Antibody swaps against a DUF5666 domain-containing protein

The target is a DUF5666 domain-containing protein from Verrucomicrobiota.

Target sequence: MNLIYGEIVEVEVEDGMRFGNVTVSGAMKKVSLDLVQDVKKGDKVLLCDGVAIAKSNDSQITNFGNHVLGDSR

Starting antibody Fv, numbered sequentially along its heavy (H:) and light (L:) chains: VH: QVQLVQSGSELKKPGASVKVSCKASEYISKKSVINWVKQAPGQGFEWMGWIHIGIGVRTYAQGFTGRFVFSLDTSVSTAYLQISSLKAEDTATYYCANGRNLINYYWGQGTTVTVSS VL: DVVMTQTPPSLPVNPGEPASISCRSSQSLLDSYGETYLHWYLQKPGQSPQLLIYKVSNRFSGVPDRFSGSGSGTDFTLKISWVEAEDVGVYFCSQSYGSPITFGGGTKLEIK

The predicted pose of the binder on its target:
């Protein structure tokens, strides 16, 4: 599991599910927004395996302190 | 459709630990989460956080970042809530709920944990 | 945290009569993309909670059409156009717009 940052370009709803179109180093990637709330265009998000797990303001992760990555050790 | 069956109620002393299980009757999407929700006697529901089934990332609500651990055993389709160093204030009914897109579609029947001297 | 204020706390009704339950949030639940994250649940006696209405007005699969949801912004209503004995239980509103997810205090619906 690798953590990468991306920036939300657009939020889409497909079949009742929220997805974000996110730029990562210039490339577009579609990611699940199931773990984040109140996502807006321009928000920076921390990504894990195609899922946004936290939002960030600028380069800081304001909600990351309450997240724990998976139980694999 | 999906049925979540939780483990039985428990009576515990302060300082003990408890592990509540939440077993799914059938396959649950790896794109979904298991929420945990607390309901203390005479009070409303309090969201404790969730665990993502596919990637195992845990999110804890403020106030549940210490003694509370969410885990999964996908080999038996079971989620767990572990509470350590039990306090009287942990006396409550604990629910699991399967959710996607911020909506909790299916709930377990609840597990009552009673902490008394 | 978003505070959910639910009224009334207790609702005795005669069978066949309408019922209405109010839920108010301390801030708007409308996101930037036009979705409103207000949901209704029912817990019948001795049973697991069940989803009735999601995103204000969408009935979940298997929910009778006598249940309807409405509202916008911060004011929301669940209506039962005629109450049946199977409708008894505790009704909760919930928001998932903001973290943490929060719930109304519940409305106990009883048959008179």
């Amino acid at each position: 599991m690798n953590l990468i940052y991306g920036e939300i370009v657009e939020v889409e709803v497909e079949d009742g599910m929220r997805f974000g179109n996110v730029t990562v180093s210039g490339a577009m990637k579609k990611v699940s927004l199931d773990l984040v709330q109140d996502v807006k265009k321009g928000d920076k998000v921390l990504l894990c395996d195609g899922v946004a797990i936290a939002k960030s303001n600028d380069s800081q992760i304001t909600n990351f302190g309450n997240h724990v990555l998976g139980d694999s050790r | 459709q999906v049925q979540l069956v939780q483990s039985g109620s428990e009576l515990k002393k302060p300082g003990a630990s408890v592990k509540v299980s939440c077993k799914a009757s059938e396959y649950i999407s790896k794109k979904s989460v298991i929420n945990w929700v607390k309901q203390a006697p005479g009070q409303g529901f309090e969201w404790m956080g969730w665990i993502h089934i596919g990637i195992g990332v845990r999110t804890y609500a403020q106030g549940f970042t210490g003694r509370f651990v969410f885990s999964l055993d996908t080999s038996v389709s079971t989620a767990y809530l572990q509470i350590s160093s039990l306090k009287a204030e942990d006396t409550a009914t604990y629910y699991c709920a399967n959710g996607r897109n911020l909506i909790n579609y299916y709930w377990g029947q609840g597990t009552t944990v009673t902490v008394s001297s | 945290d978003v505070v959910m204020t639910q009224t009334p706390p207790s609702l005795p009704v005669n069978p066949g009569e309408p019922a209405s339950i109010s839920c108010r949030s301390s801030q708007s639940l409308l996101d930037s993309y036009g979705e409103t994250y207000l949901h209704w649940y029912l817990q019948k006696p001795g049973q697991s909670p069940q989803l009735l209405i999601y995103k204000v007005s969408n009935r979940f699969s298997g929910v009778p059409d006598r249940f309807s949801g409405s509202g916008s912004g911060t004011d929301f209503t669940l209506k039962i156009s005629w109450v049946e004995a199977e409708d008894v239980g505790v009704y909760f509103c919930s928001q998932s717009y903001g973290s943490p997810i929060t719930f109304g205090g519940g409305t106990k619906l009883e048959i008179k």

All structures and binding effects here come from computer prediction, not from laboratory tests.

The first variant puts phenylalanine in place of H:Arg100, a CDR-H3 residue that rests against the target's Met17 (target residues carry no prefix). Is it predicted to be a stronger binder? Prediction: no, weaker. The variant finds no reliable placement on the target, so contacts cannot explain the loss. The starting antibody remains the working design.

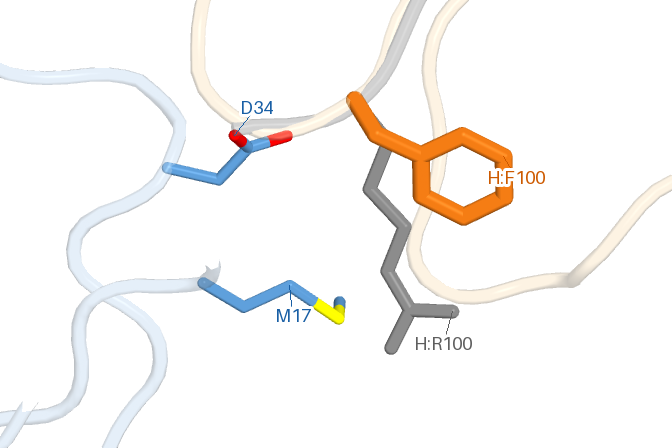
Phenylalanine in place of H:Arg100 near Met17 and Asp34, with the old side chain gray, the new one orange and the target's residues blue. Throughout, dashed lines are the polar contacts of just the one model drawn; a bond that most other predictions lack is treated as absent in the text.

Next come tyrosine in place of H:Arg100 and tryptophan in place of L:Tyr33, a CDR-L1 residue that touches Val11 and hydrogen-bonds to the Lys41 backbone. Is the expected effect on affinity positive, negative or null? Prediction: positive, most likely. H:Tyr100 keeps the Met17 contact, while L:Trp33 spreads over Glu10, Val11, Lys40 and Lys41 and bonds to the Val39 backbone. The larger ring plausibly covers this patch better, though neither swap can be credited alone. Both enter the working design.

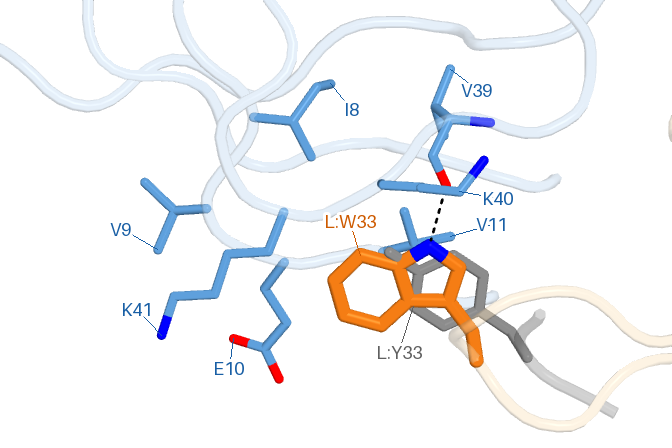
Tryptophan in place of L:Tyr33, beside Glu10, Val11, Val39, Lys40 and Lys41.

Suppose you could order valine in place of H:Tyr100, which leans on Met17. Should you expect better or worse binding than the working design? Prediction: worse; binding drops. Valine still reaches Met17, and H:Arg58 gains a backbone bond with Val68, but H:Asn101 loses its backbone bond to Asp34. A short, beta-branched side chain may disturb the loop. Tyrosine stays.

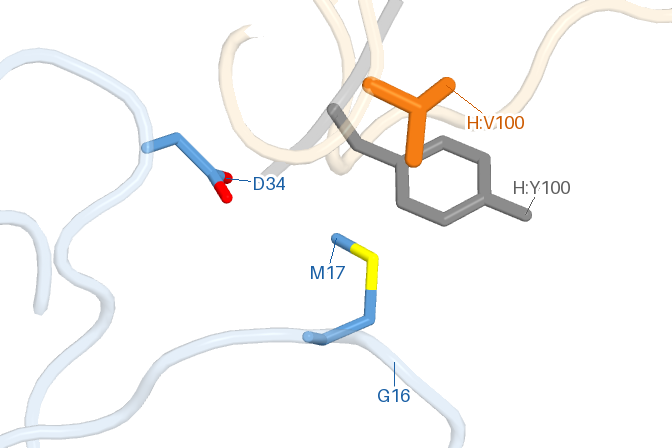
Valine in place of H:Tyr100, near Gly16, Met17 and Asp34.

H:Asn101, also in CDR-H3, hydrogen-bonds to the backbones of Gly16 and Arg18, touches Met17 and bonds to Asp34 through its own backbone. Does valine in its place enhance modelled binding? Prediction: no, it reduces binding sharply. No dependable complex emerges, and the swap is dropped. Valine's side chain cannot form hydrogen bonds, which probably leaves the target's backbone without a partner.

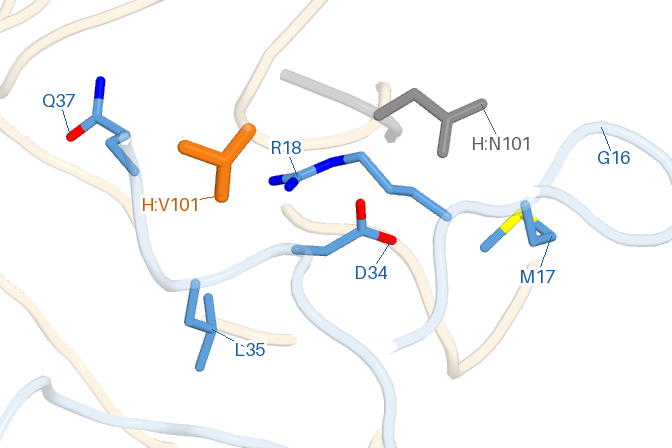
Valine in place of H:Asn101, laid onto the working design's pose near Gly16, Met17, Arg18 and Asp34.

Another variant has arginine in place of H:Asn101, the residue bonding to Gly16, Arg18 and Asp34. Is this one expected to bind more strongly? Prediction: no, it is a weaker binder. Arginine keeps the Gly16 bond and forms a salt bridge with Asp34, but the Arg18 bond and the backbone bond to Asp34 disappear. The antibody shifts, and CDR-H2 trades some contacts for others. The long side chain seems a poor fit for this spot, so asparagine stays.

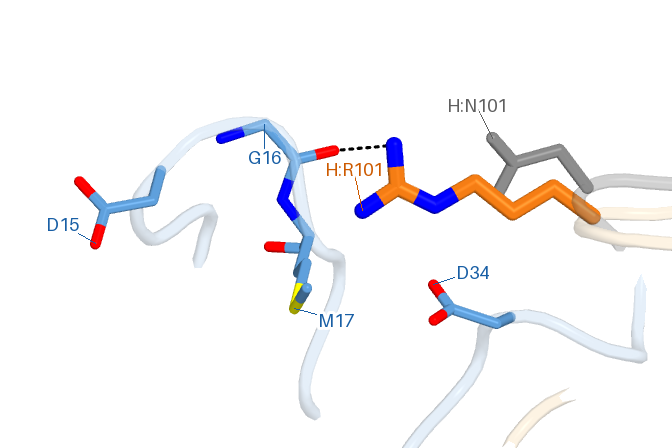
Arginine in place of H:Asn101 near Gly16, Met17 and Asp34, with the old binder laid onto the new pose.

In CDR-H2, H:Trp50 lies against Leu35 and Gln37. How does proline in its place rate for predicted affinity? Prediction: positive, most likely. Proline touches only Leu35, but the antibody repositions, bringing H:Leu102 against Asp34 and letting L:Ser99 hydrogen-bond to Gln37. Removing the bulky ring may let neighboring loops settle more closely. H:Pro50 joins the working design.

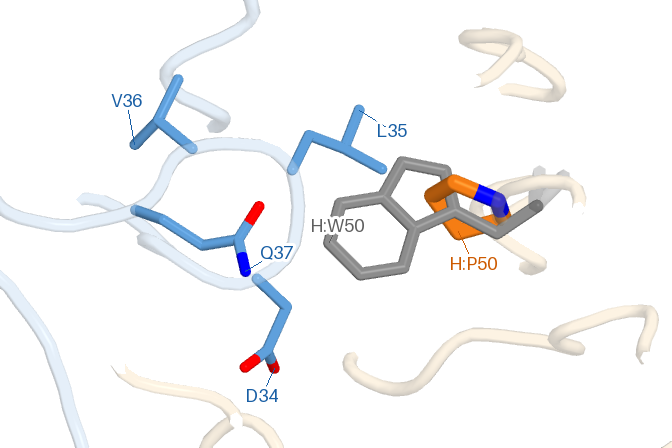
Proline in place of H:Trp50, near Asp34, Leu35, Val36 and Gln37.

Consider ordering histidine in place of L:Tyr37, a CDR-L1 residue that only grazes Arg18. Would you expect better or worse binding? Prediction: much worse. The variant has no convincing docked position and is set aside. So faint a contact does not explain the loss; the tyrosine may help support the surrounding loops.

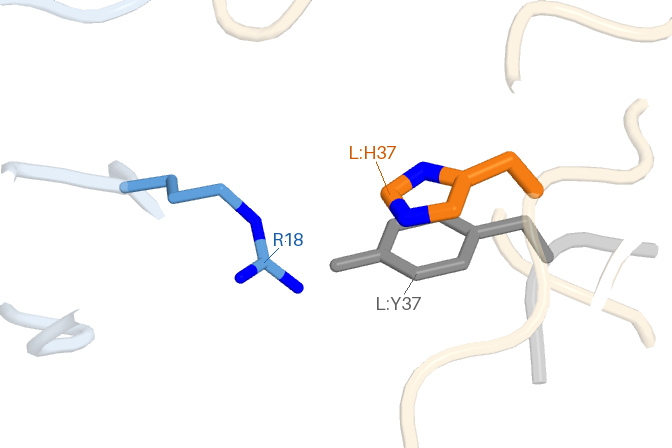
Histidine in place of L:Tyr37, near Arg18.

Arginine in place of H:Asn101 comes up again, now with H:Pro50 present. Here the asparagine makes its bonds to Gly16, Arg18 and Asp34 and sits against both Met17 and Arg18. Does the swap enhance predicted binding in this setting? Prediction: no, it greatly reduces it. This time no trustworthy arrangement appears at all. The site probably still needs a compact polar side chain, and asparagine is kept.

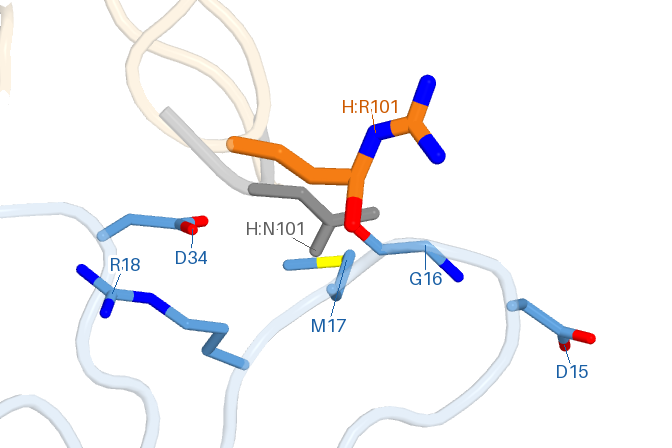
Arginine in place of H:Asn101, near Gly16, Met17, Arg18 and Asp34.

L:Pro100, in CDR-L3, makes no consistent contact with the target. Is a variant with glycine in its place predicted to be stronger? Prediction: no, far weaker. Glycine just brushes Gln37, and the antibody moves. H:Leu102 loses Arg18 and Asp34, and L:Ser99 loses its bond to Gln37. Proline's rigidity likely holds the loop in a useful shape, and it remains.

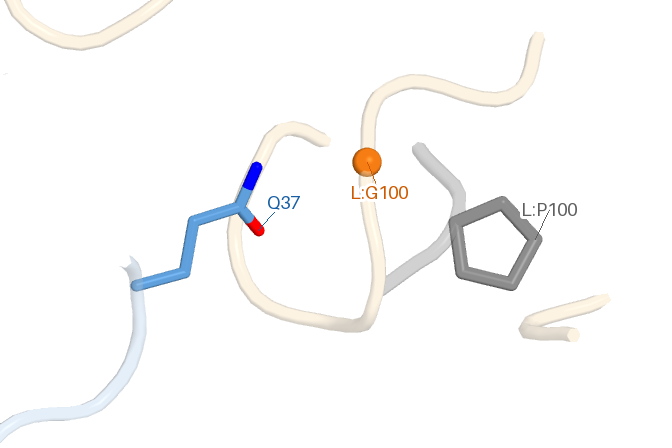
Glycine in place of L:Pro100, near Gln37.

In the same loop, L:Tyr97 rests on Asp38 and hydrogen-bonds to it. Is histidine in its place expected to be positive, negative or null for affinity? Prediction: positive, most likely. Histidine stays against Asp38 but lacks the hydrogen bond, so the contacts do not explain the gain. A smaller ring that can take on positive charge might suit this acidic neighbor. L:His97 is carried forward.

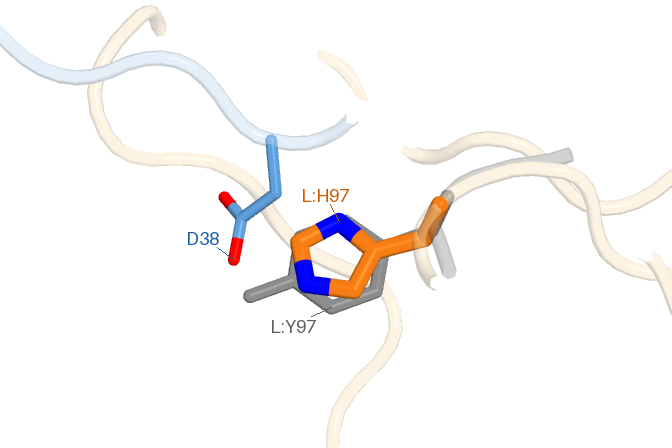
Histidine in place of L:Tyr97, beside Asp38.

Now weigh aspartate in place of H:Asn101 together with tyrosine in place of H:Leu102. The asparagine bonds to Gly16, Arg18 and Asp34, and the leucine nestles against Arg18, Asp34 and Gln37. Should this variant bind better or worse in the model? Prediction: worse; binding drops steeply. Tyrosine bonds to the backbone from Asp34 to Val36, and aspartate forms a salt bridge with Arg18. However, aspartate loses the bonds to the Gly16 and Arg18 backbones and puts a negative charge beside Asp34. Those costs may dominate, but the swaps cannot be separated, and neither is kept.

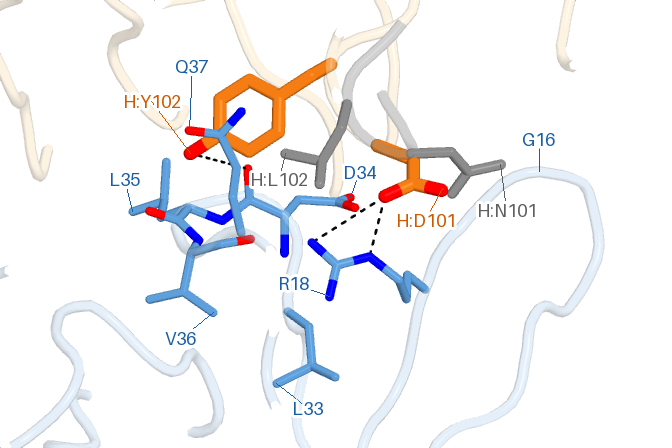
Aspartate in place of H:Asn101 and tyrosine in place of H:Leu102, near Gly16, Arg18, Asp34, Leu35 and Gln37.

Back in CDR-H2, H:Thr59 touches His67. Does leucine in its place enhance computed binding? Prediction: no, binding is essentially unaltered. Leucine meets Leu35 instead of His67, apparently an even trade. The working design keeps threonine.

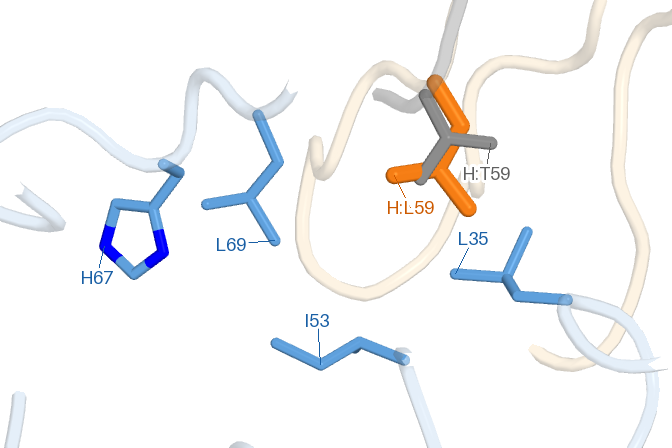
Leucine in place of H:Thr59, near Leu35 and His67.

Nearby, H:Val57 sits against the hydrophobic side chains of Leu35 and Ile53. Is a variant with isoleucine in its place expected to bind more strongly? Prediction: no, about as well. Isoleucine keeps those contacts and also reaches Met1. Valine probably covers the useful surface already, and it stays.

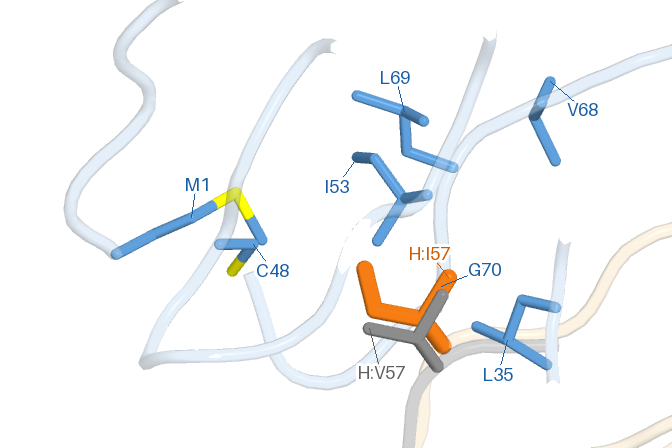
Isoleucine in place of H:Val57, near Met1, Leu35 and Ile53.

Take proline in place of H:Asn101, the partner of Gly16, Arg18 and Asp34, along with phenylalanine in place of L:His97, which touches Asp38. How does the pair rate for predicted affinity? Prediction: strongly negative, most likely. The model yields no credible complex, and both swaps are discarded. Proline has neither a side-chain amide nor a backbone NH, which makes it a natural suspect, though phenylalanine may contribute.

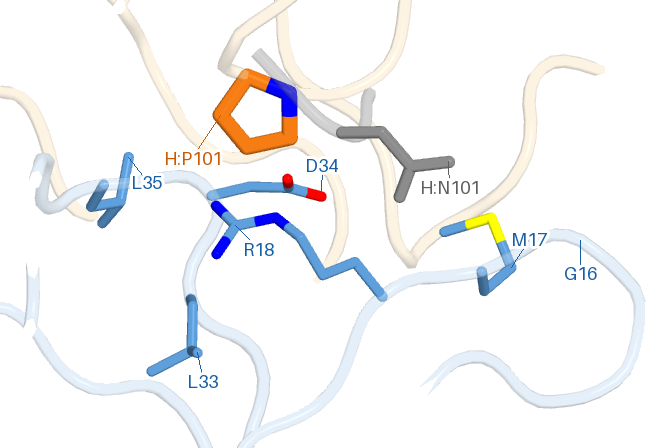
Proline in place of H:Asn101, laid onto the working design's pose near Gly16, Met17, Arg18 and Asp34.

Imagine ordering glutamate in place of H:Leu102, which lies against Arg18, Asp34 and Gln37. Would you expect it to bind better or worse than the working design? Prediction: far worse. Glutamate hydrogen-bonds to Gln37 but leaves Arg18 and Asp34. The antibody shifts, and L:Ser96 and L:Gly98 lose their backbone bonds to Gln37. A negative charge near Asp34 is probably unwelcome, so leucine stays.

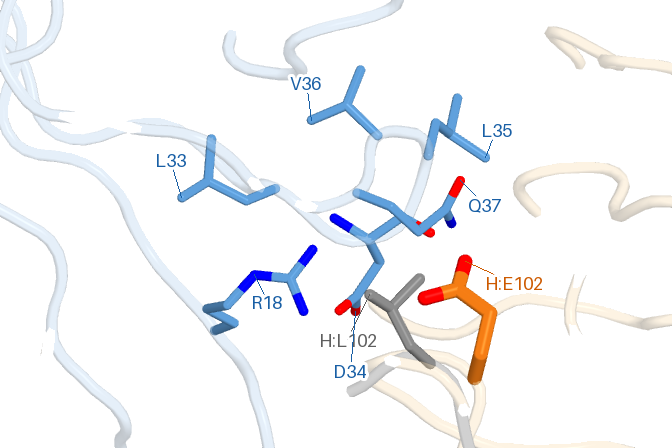
Glutamate in place of H:Leu102, near Arg18, Asp34 and Gln37.

This variant combines arginine in place of H:Asn101 with methionine in place of H:Leu102, neighbors that together engage Gly16, Met17, Arg18, Asp34 and Gln37. Does it enhance predicted binding? Prediction: no, it reduces binding severely. No reliable binding geometry is found, and neither swap is adopted. Arginine has already fared badly alone, so this says little about methionine.

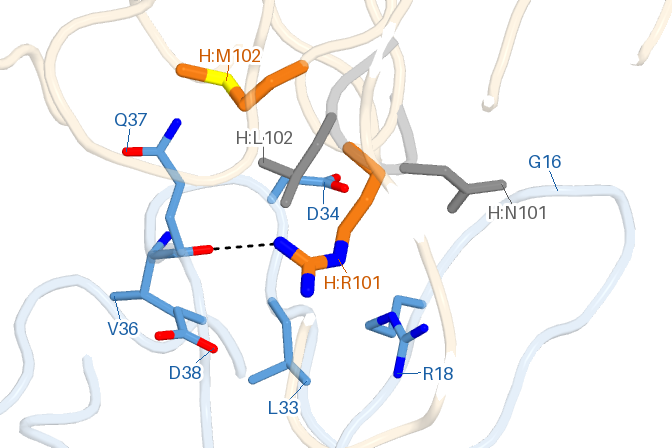
Arginine in place of H:Asn101 and methionine in place of H:Leu102, near Gly16, Arg18, Asp34 and Gln37.

H:Tyr100 still leans on Met17. With leucine in its place, is the antibody predicted to be a stronger binder? Prediction: no, it binds about as well. Leucine keeps that contact, while H:Lys31 also reaches Met17 and H:Arg58 meets Gly70. An aromatic ring seems unnecessary, yet the phenylalanine and valine variants suggest that hydrophobicity alone is not enough. Tyrosine is retained.

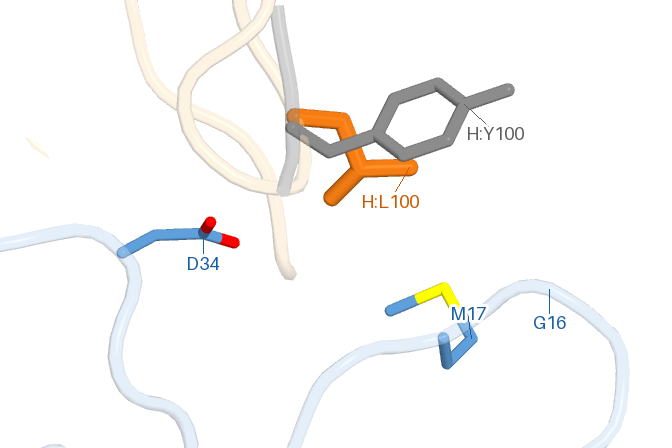
Leucine in place of H:Tyr100, near Gly16, Met17 and Asp34.

The best design overall carries H:Pro50, H:Tyr100, L:Trp33 and L:His97. It is predicted to bind far better than the starting antibody, with moderate confidence in the modelled interface.

Its sequence: VH: QVQLVQSGSELKKPGASVKVSCKASEYISKKSVINWVKQAPGQGFEWMGPIHIGIGVRTYAQGFTGRFVFSLDTSVSTAYLQISSLKAEDTATYYCANGYNLINYYWGQGTTVTVSS VL: DVVMTQTPPSLPVNPGEPASISCRSSQSLLDSWGETYLHWYLQKPGQSPQLLIYKVSNRFSGVPDRFSGSGSGTDFTLKISWVEAEDVGVYFCSQSHGSPITFGGGTKLEIK

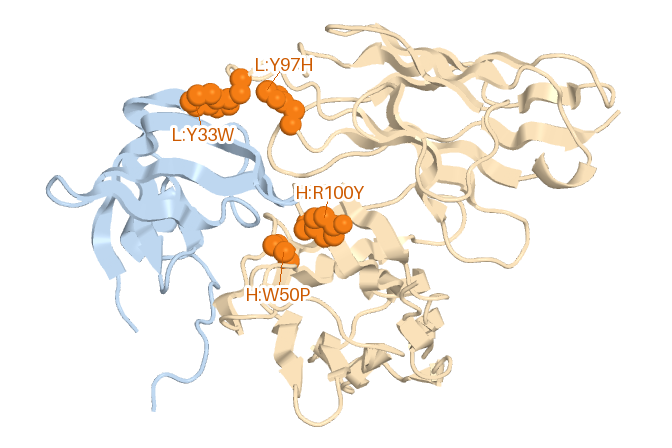
The whole final complex, with the target pale blue, the binder pale orange and the side chains that differ from the start as orange spheres.

Against this target, the predictions favor a compact, neutral amide at H:101, where asparagine bonds to the Gly16 and Arg18 backbones and meets Asp34 through its own backbone. Every variant that replaces it fares worse. Beside it, they favor leucine at H:102 against Arg18, Asp34 and Gln37, and tyrosine or leucine at H:100 on Met17.

In CDR-H2, they favor proline over tryptophan at H:50, and valine or isoleucine at H:57 on Leu35 and Ile53, while H:59 accepts threonine or leucine. H:His52 and H:Ile55 cover Val51, and H:Arg58 pairs backbones with Val68, though these positions are untested. In the light chain, the favored design has tryptophan at L:33 across Ile8, Glu10, Val11, Lys40 and Lys41, histidine at L:97 beside Asp38, and a CDR-L3 shaped to hydrogen-bond with Gln37.

The predictions argue against acidic side chains near Asp34, arginine at H:101, and phenylalanine or valine at H:100. They also favor keeping L:Tyr37 and L:Pro100, which appear to matter despite making little or no contact with the target.